Shaping a nanobody against Enterobacter AriR

How can a binder cover greasy side chains while also satisfying the charges among them? That is the problem on this largely helical face of AriR, a two-component-system connector protein from Enterobacter, where leucine, isoleucine and valine mingle with glutamate, lysine and arginine. Nothing here has been tested at the bench: structures and binding outcomes alike come from a model.

Target sequence, possibly a single domain: MSKAMTQQTYNFEALHDKGLAEHFLNAGRHLNGEAEVLGSAIRCILLTGDNLSNKEIILQLIHALEITEEPEACDVIRNTLEIVVGFTRDDI

Starting nanobody: EVQLVESGGGLVQAGGSLRLSCAASGSDVDFVWERWYRQAPGKQRELVASIVGESKLYYVDSVKGRFTISRDNAENTLYLQMNSLKPEDTAVYYCWDLDVGGDVNAYWGQGTQVTVSS

The predicted pose of the binder on its target:
Amino acid sequence: MSKAMTQQTYNFEALHDKGLAEHFLNAGRHLNGEAEVLGSAIRCILLTGDNLSNKEIILQLIHALEITEEPEACDVIRNTLEIVVGFTRDDI
Amino acid sequence: EVQLVESGGGLVQAGGSLRLSCAASGSDVDFVWERWYRQAPGKQRELVASIVGESKLYYVDSVKGRFTISRDNAENTLYLQMNSLKPEDTAVYYCWDLDVGGDVNAYWGQGTQVTVSS
Repeated sequence: MSKAMTQQTYNFEALHDKGLAEHFLNAGRHLNGEAEVLGSAIRCILLTGDNLSNKEIILQLIHALEITEEPEACDVIRNTLEIVVGFTRDDI
Repeated sequence: EVQLVESGGGLVQAGGSLRLSCAASGSDVDFVWERWYRQAPGKQRELVASIVGESKLYYVDSVKGRFTISRDNAENTLYLQMNSLKPEDTAVYYCWDLDVGGDVNAYWGQGTQVTVSS
């Protein structure tokens, strides 16, 4: 089985937010499910021709969470959403 | 300018109920992720409940079955119904909203005190 499915399959280098990209690249297996969720969101955005931005990723993750029923999958999507929002803008 | 204002806090006996409100004022907003937090004296702020999108709810285990988060889109108001209150629920409660109507912005309310006496 190839490890090559991990980082390059998820296309994190397409992200303009380099902090976000590095966070997922450096996390390894600790964020395996979240990396898959983020990669899927990126792919969906790129396939529709939309600009790849943290805002578009957030909107895609919100939609994914709304349609997902399995609790463990929801937890992974929610954690991914938390991470992306944390790198975007937070007026605390 | 968006401002969030919490209300509905106060002093209540254990076993009682309170309903917190978080009213949003300002220009047109598109709140897609809304949360209640609380902070007890000497403790870190903790998430209590959230709504993602229209209906995706989350509750911390300690409040499940006792607290209900809801929203009124017509009033731009977020609610937290708190039933079967316990002394350990004593905290300042804050609302938090993520607005995507333009740039992505997060807003905090100023907080409302909830005190539960035994």

Numbering runs sequentially along each chain, without an antibody numbering scheme. Each step mutates the parent, the best design so far, and is compared with it.

The nanobody binds through its CDR loops in the starting model. In CDR1, Trp33 rests on target Leu81, Glu82 and Val85, and Arg35 forms a salt bridge with Glu82. CDR2 meets target Ile62, Leu65, Glu66, Thr68 and Arg78, while CDR3 reaches Lys55, Ile58, Val85 and Thr88.

What happens when CDR2 takes p.Leu57Gln and p.Tyr58His? Prediction: binding strengthens, and this becomes the parent. Tyr58 only lies against target Arg78, whereas His58 also hydrogen-bonds to it, as an unprotonated ring nitrogen can. Position 57 merely grazes Arg78 either way. Elsewhere, binder Val100 gains target Leu59, and binder Glu54 loses its backbone hydrogen bond to target Glu66. The histidine bond may help, but neither mutation is isolated.

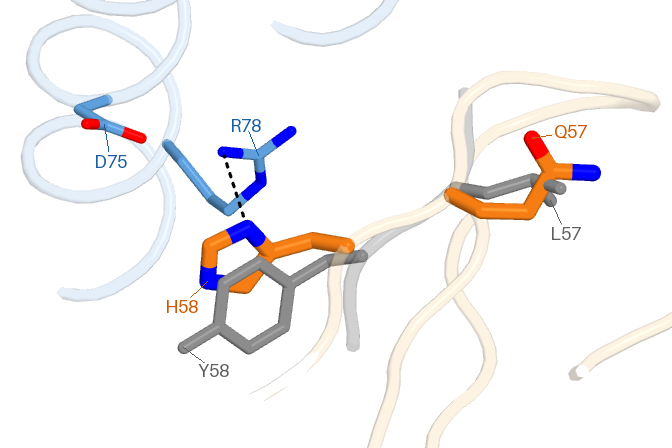
The mutations p.Tyr58His and p.Leu57Gln near target Asp75 and Arg78, with old side chains gray, new ones orange and target residues blue. Dashes in these pictures mark polar contacts in a single prediction; some don't hold up in repeat predictions, and the text doesn't count them.

Does moving a glycine within CDR2, through p.Gly53Ser and p.Ser55Gly, matter? Prediction: the variant comes out ahead and is carried forward. Position 53 shifts from brushing target Glu66 to brushing Ile62, and position 55 newly skims Glu66. Binder Trp33 gains target Ile62 and binder Glu54 hydrogen-bonds to target His63, though it also nears the like-charged Glu66. Binder Lys56 and Val100 lose target Leu65 and Leu59, respectively. These mixed changes give no clear explanation; loop shape may be responsible.

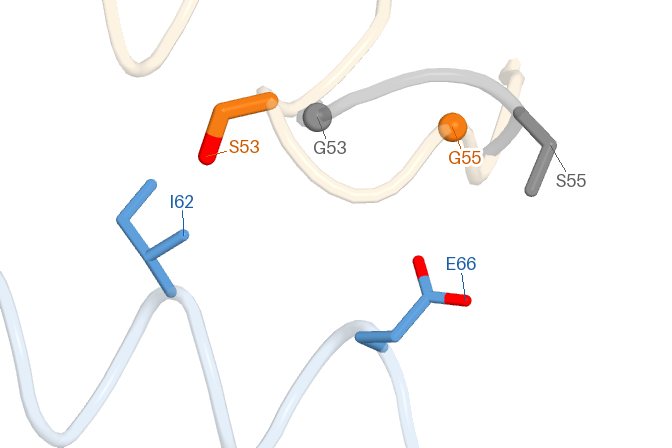
The mutations p.Gly53Ser and p.Ser55Gly beside target Ile62 and Glu66.

How do two tyrosines fare, p.Arg35Tyr in CDR1 and p.Val52Tyr in CDR2? Prediction: binding weakens greatly, and no reliable complex emerges. Tyrosine cannot reproduce Arg35's salt bridge to target Glu82, and a ring may be too large where Val52 touches target Ile62.

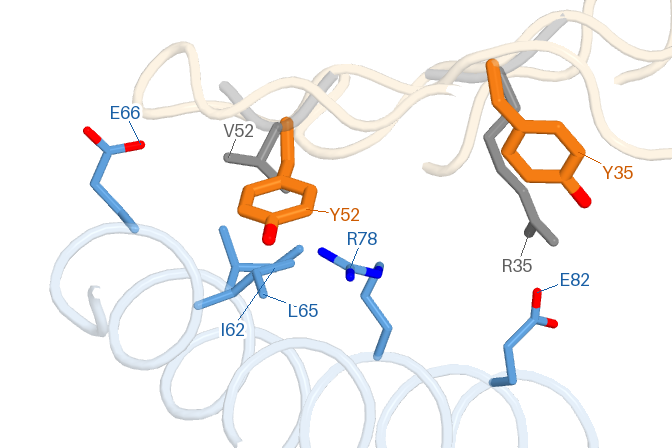
The mutations p.Val52Tyr and p.Arg35Tyr, laid onto the parent's pose, near target Ile62, Leu65, Glu66, Arg78 and Glu82.

What if arginine moves from CDR1 to CDR3, with p.Arg35Ser and p.Val100Arg? Prediction: this design is far less likely to bind. Ser35 makes no lasting contact, so the bridge to target Glu82 disappears. Arg100 lies on target Leu59, without Val100's backbone hydrogen bond to Lys55. Binder Trp33 also loses target Val85. Placing a positive charge near Lys55 probably does little to repay these losses.

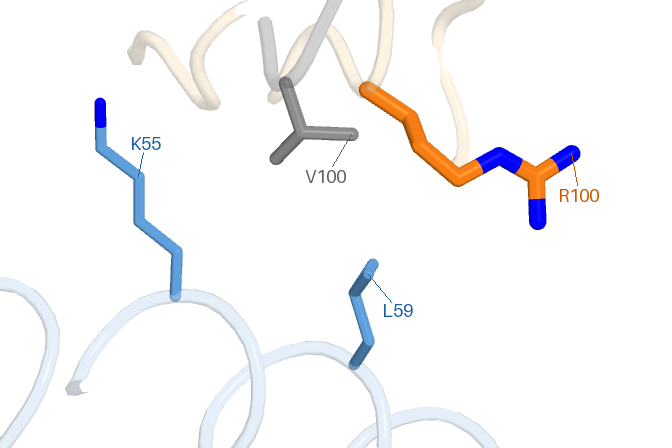
The mutation p.Val100Arg beside target Lys55 and Leu59.

What follows from p.Val52Thr and p.Gln57Leu in CDR2? Prediction: binding improves, making this the new parent. Threonine resembles valine in shape but carries a hydroxyl. It keeps the contact with target Ile62 and adds packing and a hydrogen bond to Glu66. Binder Glu54 regains its backbone bond to Glu66, although binder Val32 and Trp33 lose target Ile62 and Val85, respectively. Position 57, back to its starting leucine, has no steady contact either way, so Thr52 is the likelier contributor.

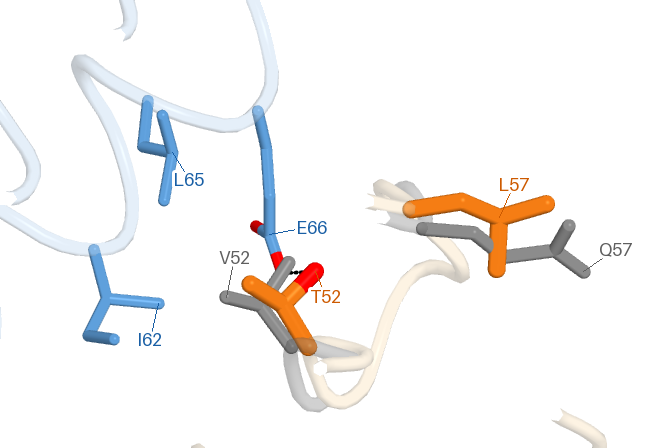
The mutations p.Val52Thr and p.Gln57Leu near target Ile62, Leu65 and Glu66.

How does the same loop respond to p.Ser53Asp and p.Lys56Pro? Prediction: the variant falls far behind, with no trustworthy pose. In the parent, Lys56 lies across target Leu65 and Glu66 and hydrogen-bonds to the backbone of Thr68. Proline lacks that reach and constrains the loop. Aspartate may also be repelled by Glu66, which Ser53 just touches.

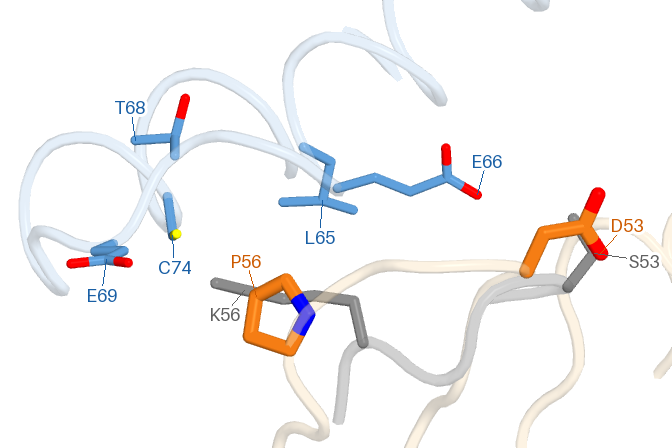
The mutations p.Lys56Pro and p.Ser53Asp near target Leu65, Glu66, Thr68, Glu69 and Cys74.

What about p.Arg35Ala in CDR1 with p.Val104Asn in CDR3? Prediction: binding is much weaker. Alanine cannot pair with target Glu82. Polar Asn104 leaves Val104's seat on target Lys55, Ile58 and Thr88 and touches Leu59 instead. The nanobody shifts, bringing its framework Tyr37 and Leu47 onto the target while its Thr52 loses Glu66. Either mutation could have unsettled it.

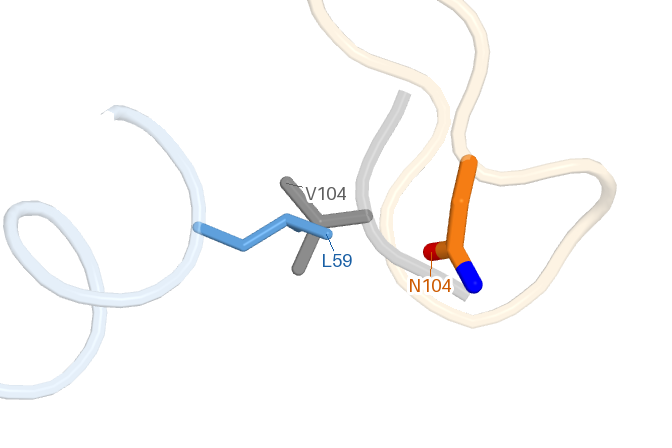
The mutation p.Val104Asn near target Leu59, with the parent laid onto the new pose.

Where do p.Lys56Arg in CDR2 and p.Ala106Leu in CDR3 lead? Prediction: the variant comes out behind. Arg56 keeps lysine's contacts and adds a hydrogen bond to the backbone of target Glu66, while Leu106, like alanine, touches target Arg89. Binder Trp96, however, loses target Val85. That loss may matter, and an extra hydrogen bond evidently guarantees nothing.

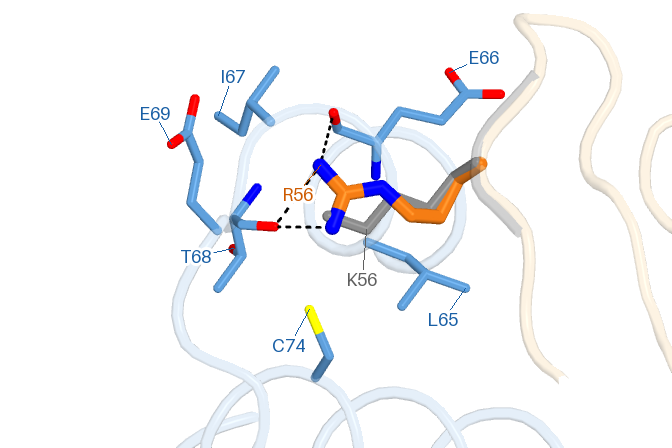
The mutation p.Lys56Arg among target Leu65, Glu66, Ile67, Thr68, Glu69 and Cys74.

What do larger hydrophobes do, p.Val32Leu in CDR1 and p.Leu98Phe in CDR3? Prediction: binding becomes far less likely, and the model cannot place the nanobody with confidence. The parent's Val32 only grazes target Leu59 and Ile62, while its Leu98 sits against Val85. The chemistry remains oily, so size or shape is the probable trouble.

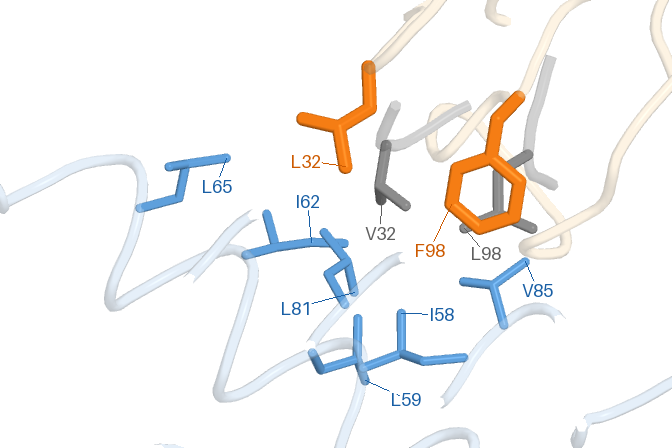
The mutations p.Leu98Phe and p.Val32Leu near target Ile58, Leu59, Ile62, Leu65, Leu81 and Val85.

And aromatic rings in CDR3, through p.Leu98Trp and p.Gly102Tyr? Prediction: a large loss of binding, with the complex unresolved. Tryptophan may crowd target Val85 where leucine fits. Gly102 hydrogen-bonds to target Lys55 through its backbone, possibly in a conformation that a side chain disfavors.

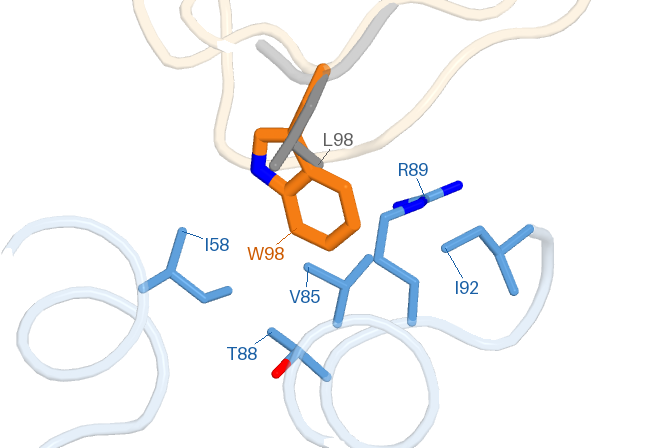
The mutation p.Leu98Trp, laid onto the parent's pose, near target Ile58, Val85, Thr88, Arg89 and Ile92.

How does p.Lys56Pro behave when paired with p.Ala106Met? Prediction: it trails the parent by far, without a dependable pose. Methionine adds bulk where Ala106 meets target Arg89. Both Pro56 variants fare badly, however, which points toward losing lysine's hold on target Leu65, Glu66 and Thr68, or distorting CDR2.

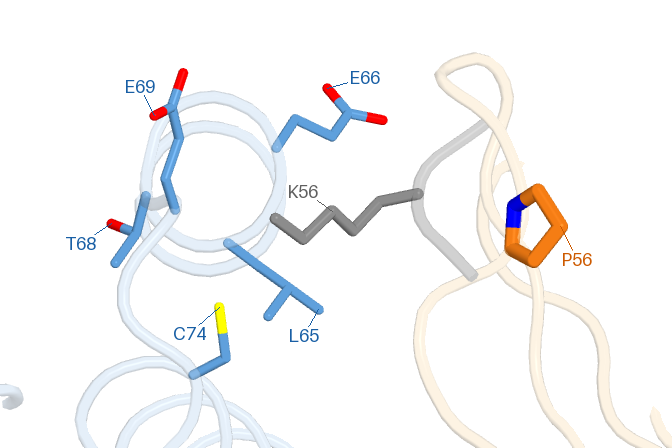
The mutation p.Lys56Pro, laid onto the parent's pose, near target Leu65, Glu66, Thr68, Glu69 and Cys74.

What comes of p.Ser50Lys in CDR2 and p.Gly102Leu in CDR3? Prediction: binding drops sharply, and the placement is uncertain. Ser50 has no regular partner on the target, so contacts say little about the lysine. Replacing Gly102 again accompanies a large loss, suggesting that the backbone approach to target Lys55 prefers glycine.

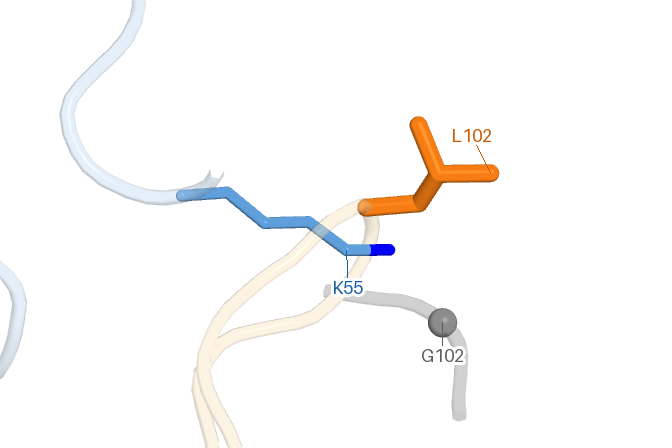
The mutation p.Gly102Leu, laid onto the parent's pose, beside target Lys55.

What is the effect of p.His58Tyr with p.Val104Leu? Prediction: the design is much less likely to bind. Tyr58 stays against target Arg78 but drops the hydrogen bond. Leu104 touches the same target residues as valine, yet binder Leu98 loses target Val85, and binder Arg35 loses its packing on Glu82. The longer leucine may push its neighbors out of position.

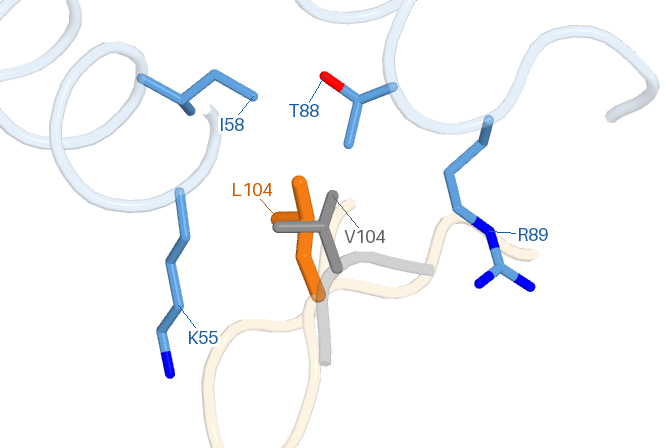
The mutation p.Val104Leu near target Lys55, Ile58, Thr88 and Arg89.

How do p.Arg35Tyr and p.His58Gln work together? Prediction: far behind the parent, with no convincing complex. Glutamine might still hydrogen-bond to target Arg78, but tyrosine offers Glu82 no positive charge. Every replacement of Arg35 so far accompanies a large loss, which implicates the salt bridge, though a second mutation is always present.

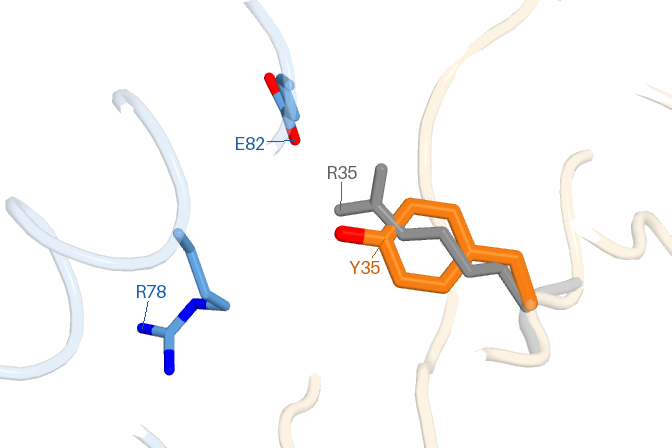
The mutation p.Arg35Tyr, laid onto the parent's pose, near target Arg78 and Glu82.

What if p.His58Tyr comes with p.Ala106Ser? Prediction: binding is about unchanged, and the parent stays. Tyr58 touches target Arg78 without a hydrogen bond, and Ser106 lets go of target Arg89. Both interactions therefore look dispensable, making Leu104 the likelier cause of the earlier loss with Tyr58.

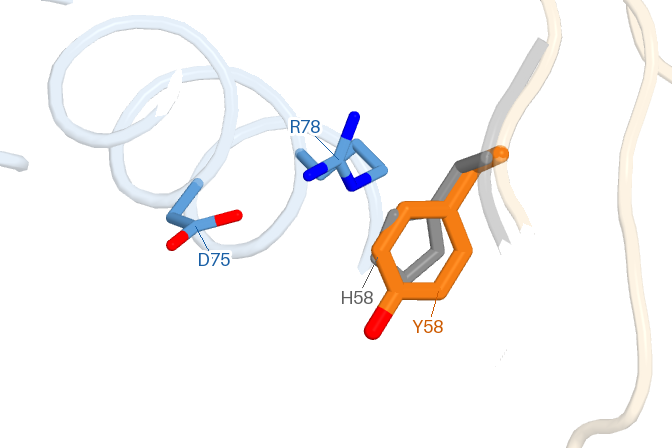
The mutation p.His58Tyr beside target Asp75 and Arg78.

And p.Ser53His with p.His58Tyr? Prediction: roughly level with the parent, which is retained. His53 skims target Glu66 as serine does, and Tyr58 again lies on target Arg78. Either ring seems to serve at 58, which cautions against crediting histidine alone for the first step.

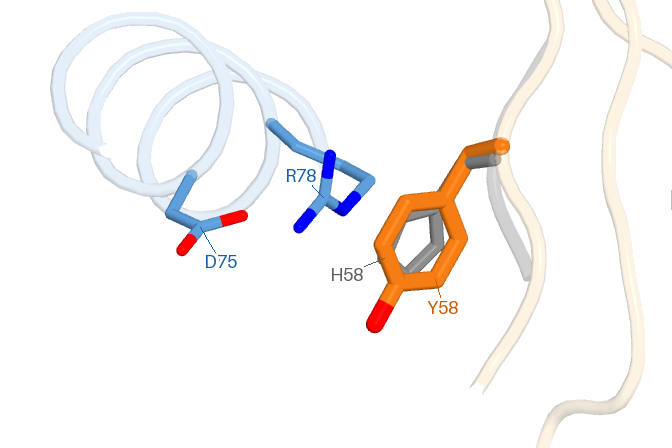
The mutation p.His58Tyr with target Asp75 and Arg78.

What do p.Thr52Val and p.Ala106Asn bring? Prediction: binding weakens greatly. Val52 touches target Ile62, Leu65 and Glu66 but has no hydroxyl to offer Glu66, and binder Glu54 loses its backbone bond there too. Asn106 keeps contact with target Arg89. This fits the earlier gain with threonine, although asparagine may share the cost.

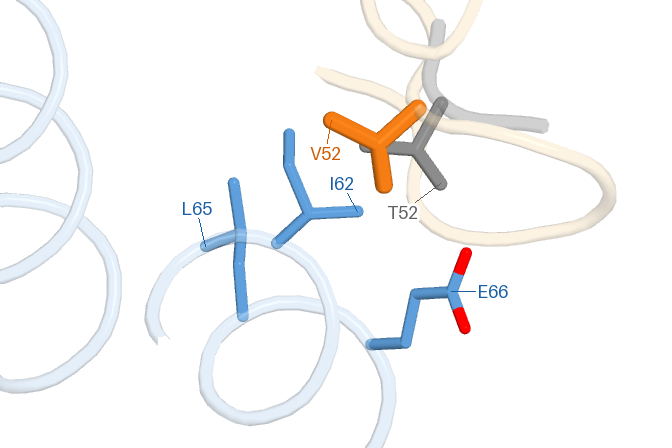
The mutation p.Thr52Val beside target Ile62, Leu65 and Glu66.

The best design overall comes from the fifth step and carries p.Val52Thr, p.Gly53Ser, p.Ser55Gly and p.Tyr58His. It is predicted to bind far better than the starting nanobody, with a confidently modelled interface.

Final nanobody: EVQLVESGGGLVQAGGSLRLSCAASGSDVDFVWERWYRQAPGKQRELVASITSEGKLHYVDSVKGRFTISRDNAENTLYLQMNSLKPEDTAVYYCWDLDVGGDVNAYWGQGTQVTVSS

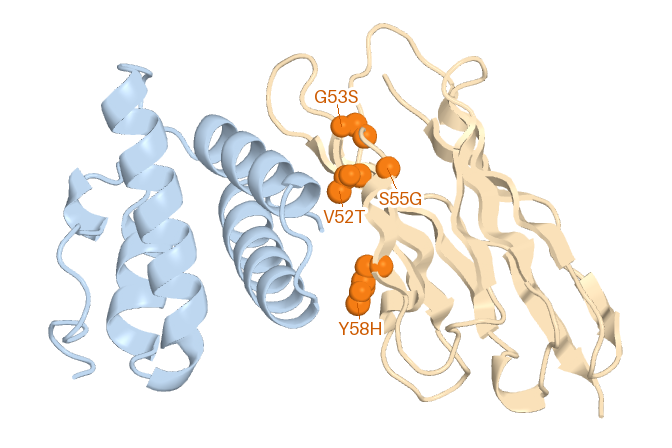
The final complex, with the target pale blue, the binder pale orange and side chains that differ from the start as orange spheres.

So what does AriR want? Allowing for the fact that mutations come in pairs, the predictions favor arginine at binder position 35 opposite target Glu82, and threonine at 52, serving both oily Ile62 and acidic Glu66. They favor lysine at 56 reaching the target's Thr68 backbone, and histidine or tyrosine at 58 against Arg78. Binder Trp33, never varied, covers target Ile62, Leu81 and Glu82.

In CDR3, they favor modest hydrophobes, with Leu98 on target Val85 and Val104 on Lys55, Ile58 and Thr88. Binder Val100 and Gly102 supply backbone bonds to Lys55, and alanine or serine suffices at 106. The predictions argue against removing the charge at 35, putting proline at 56, giving 102 a side chain, or enlarging 98 and 104.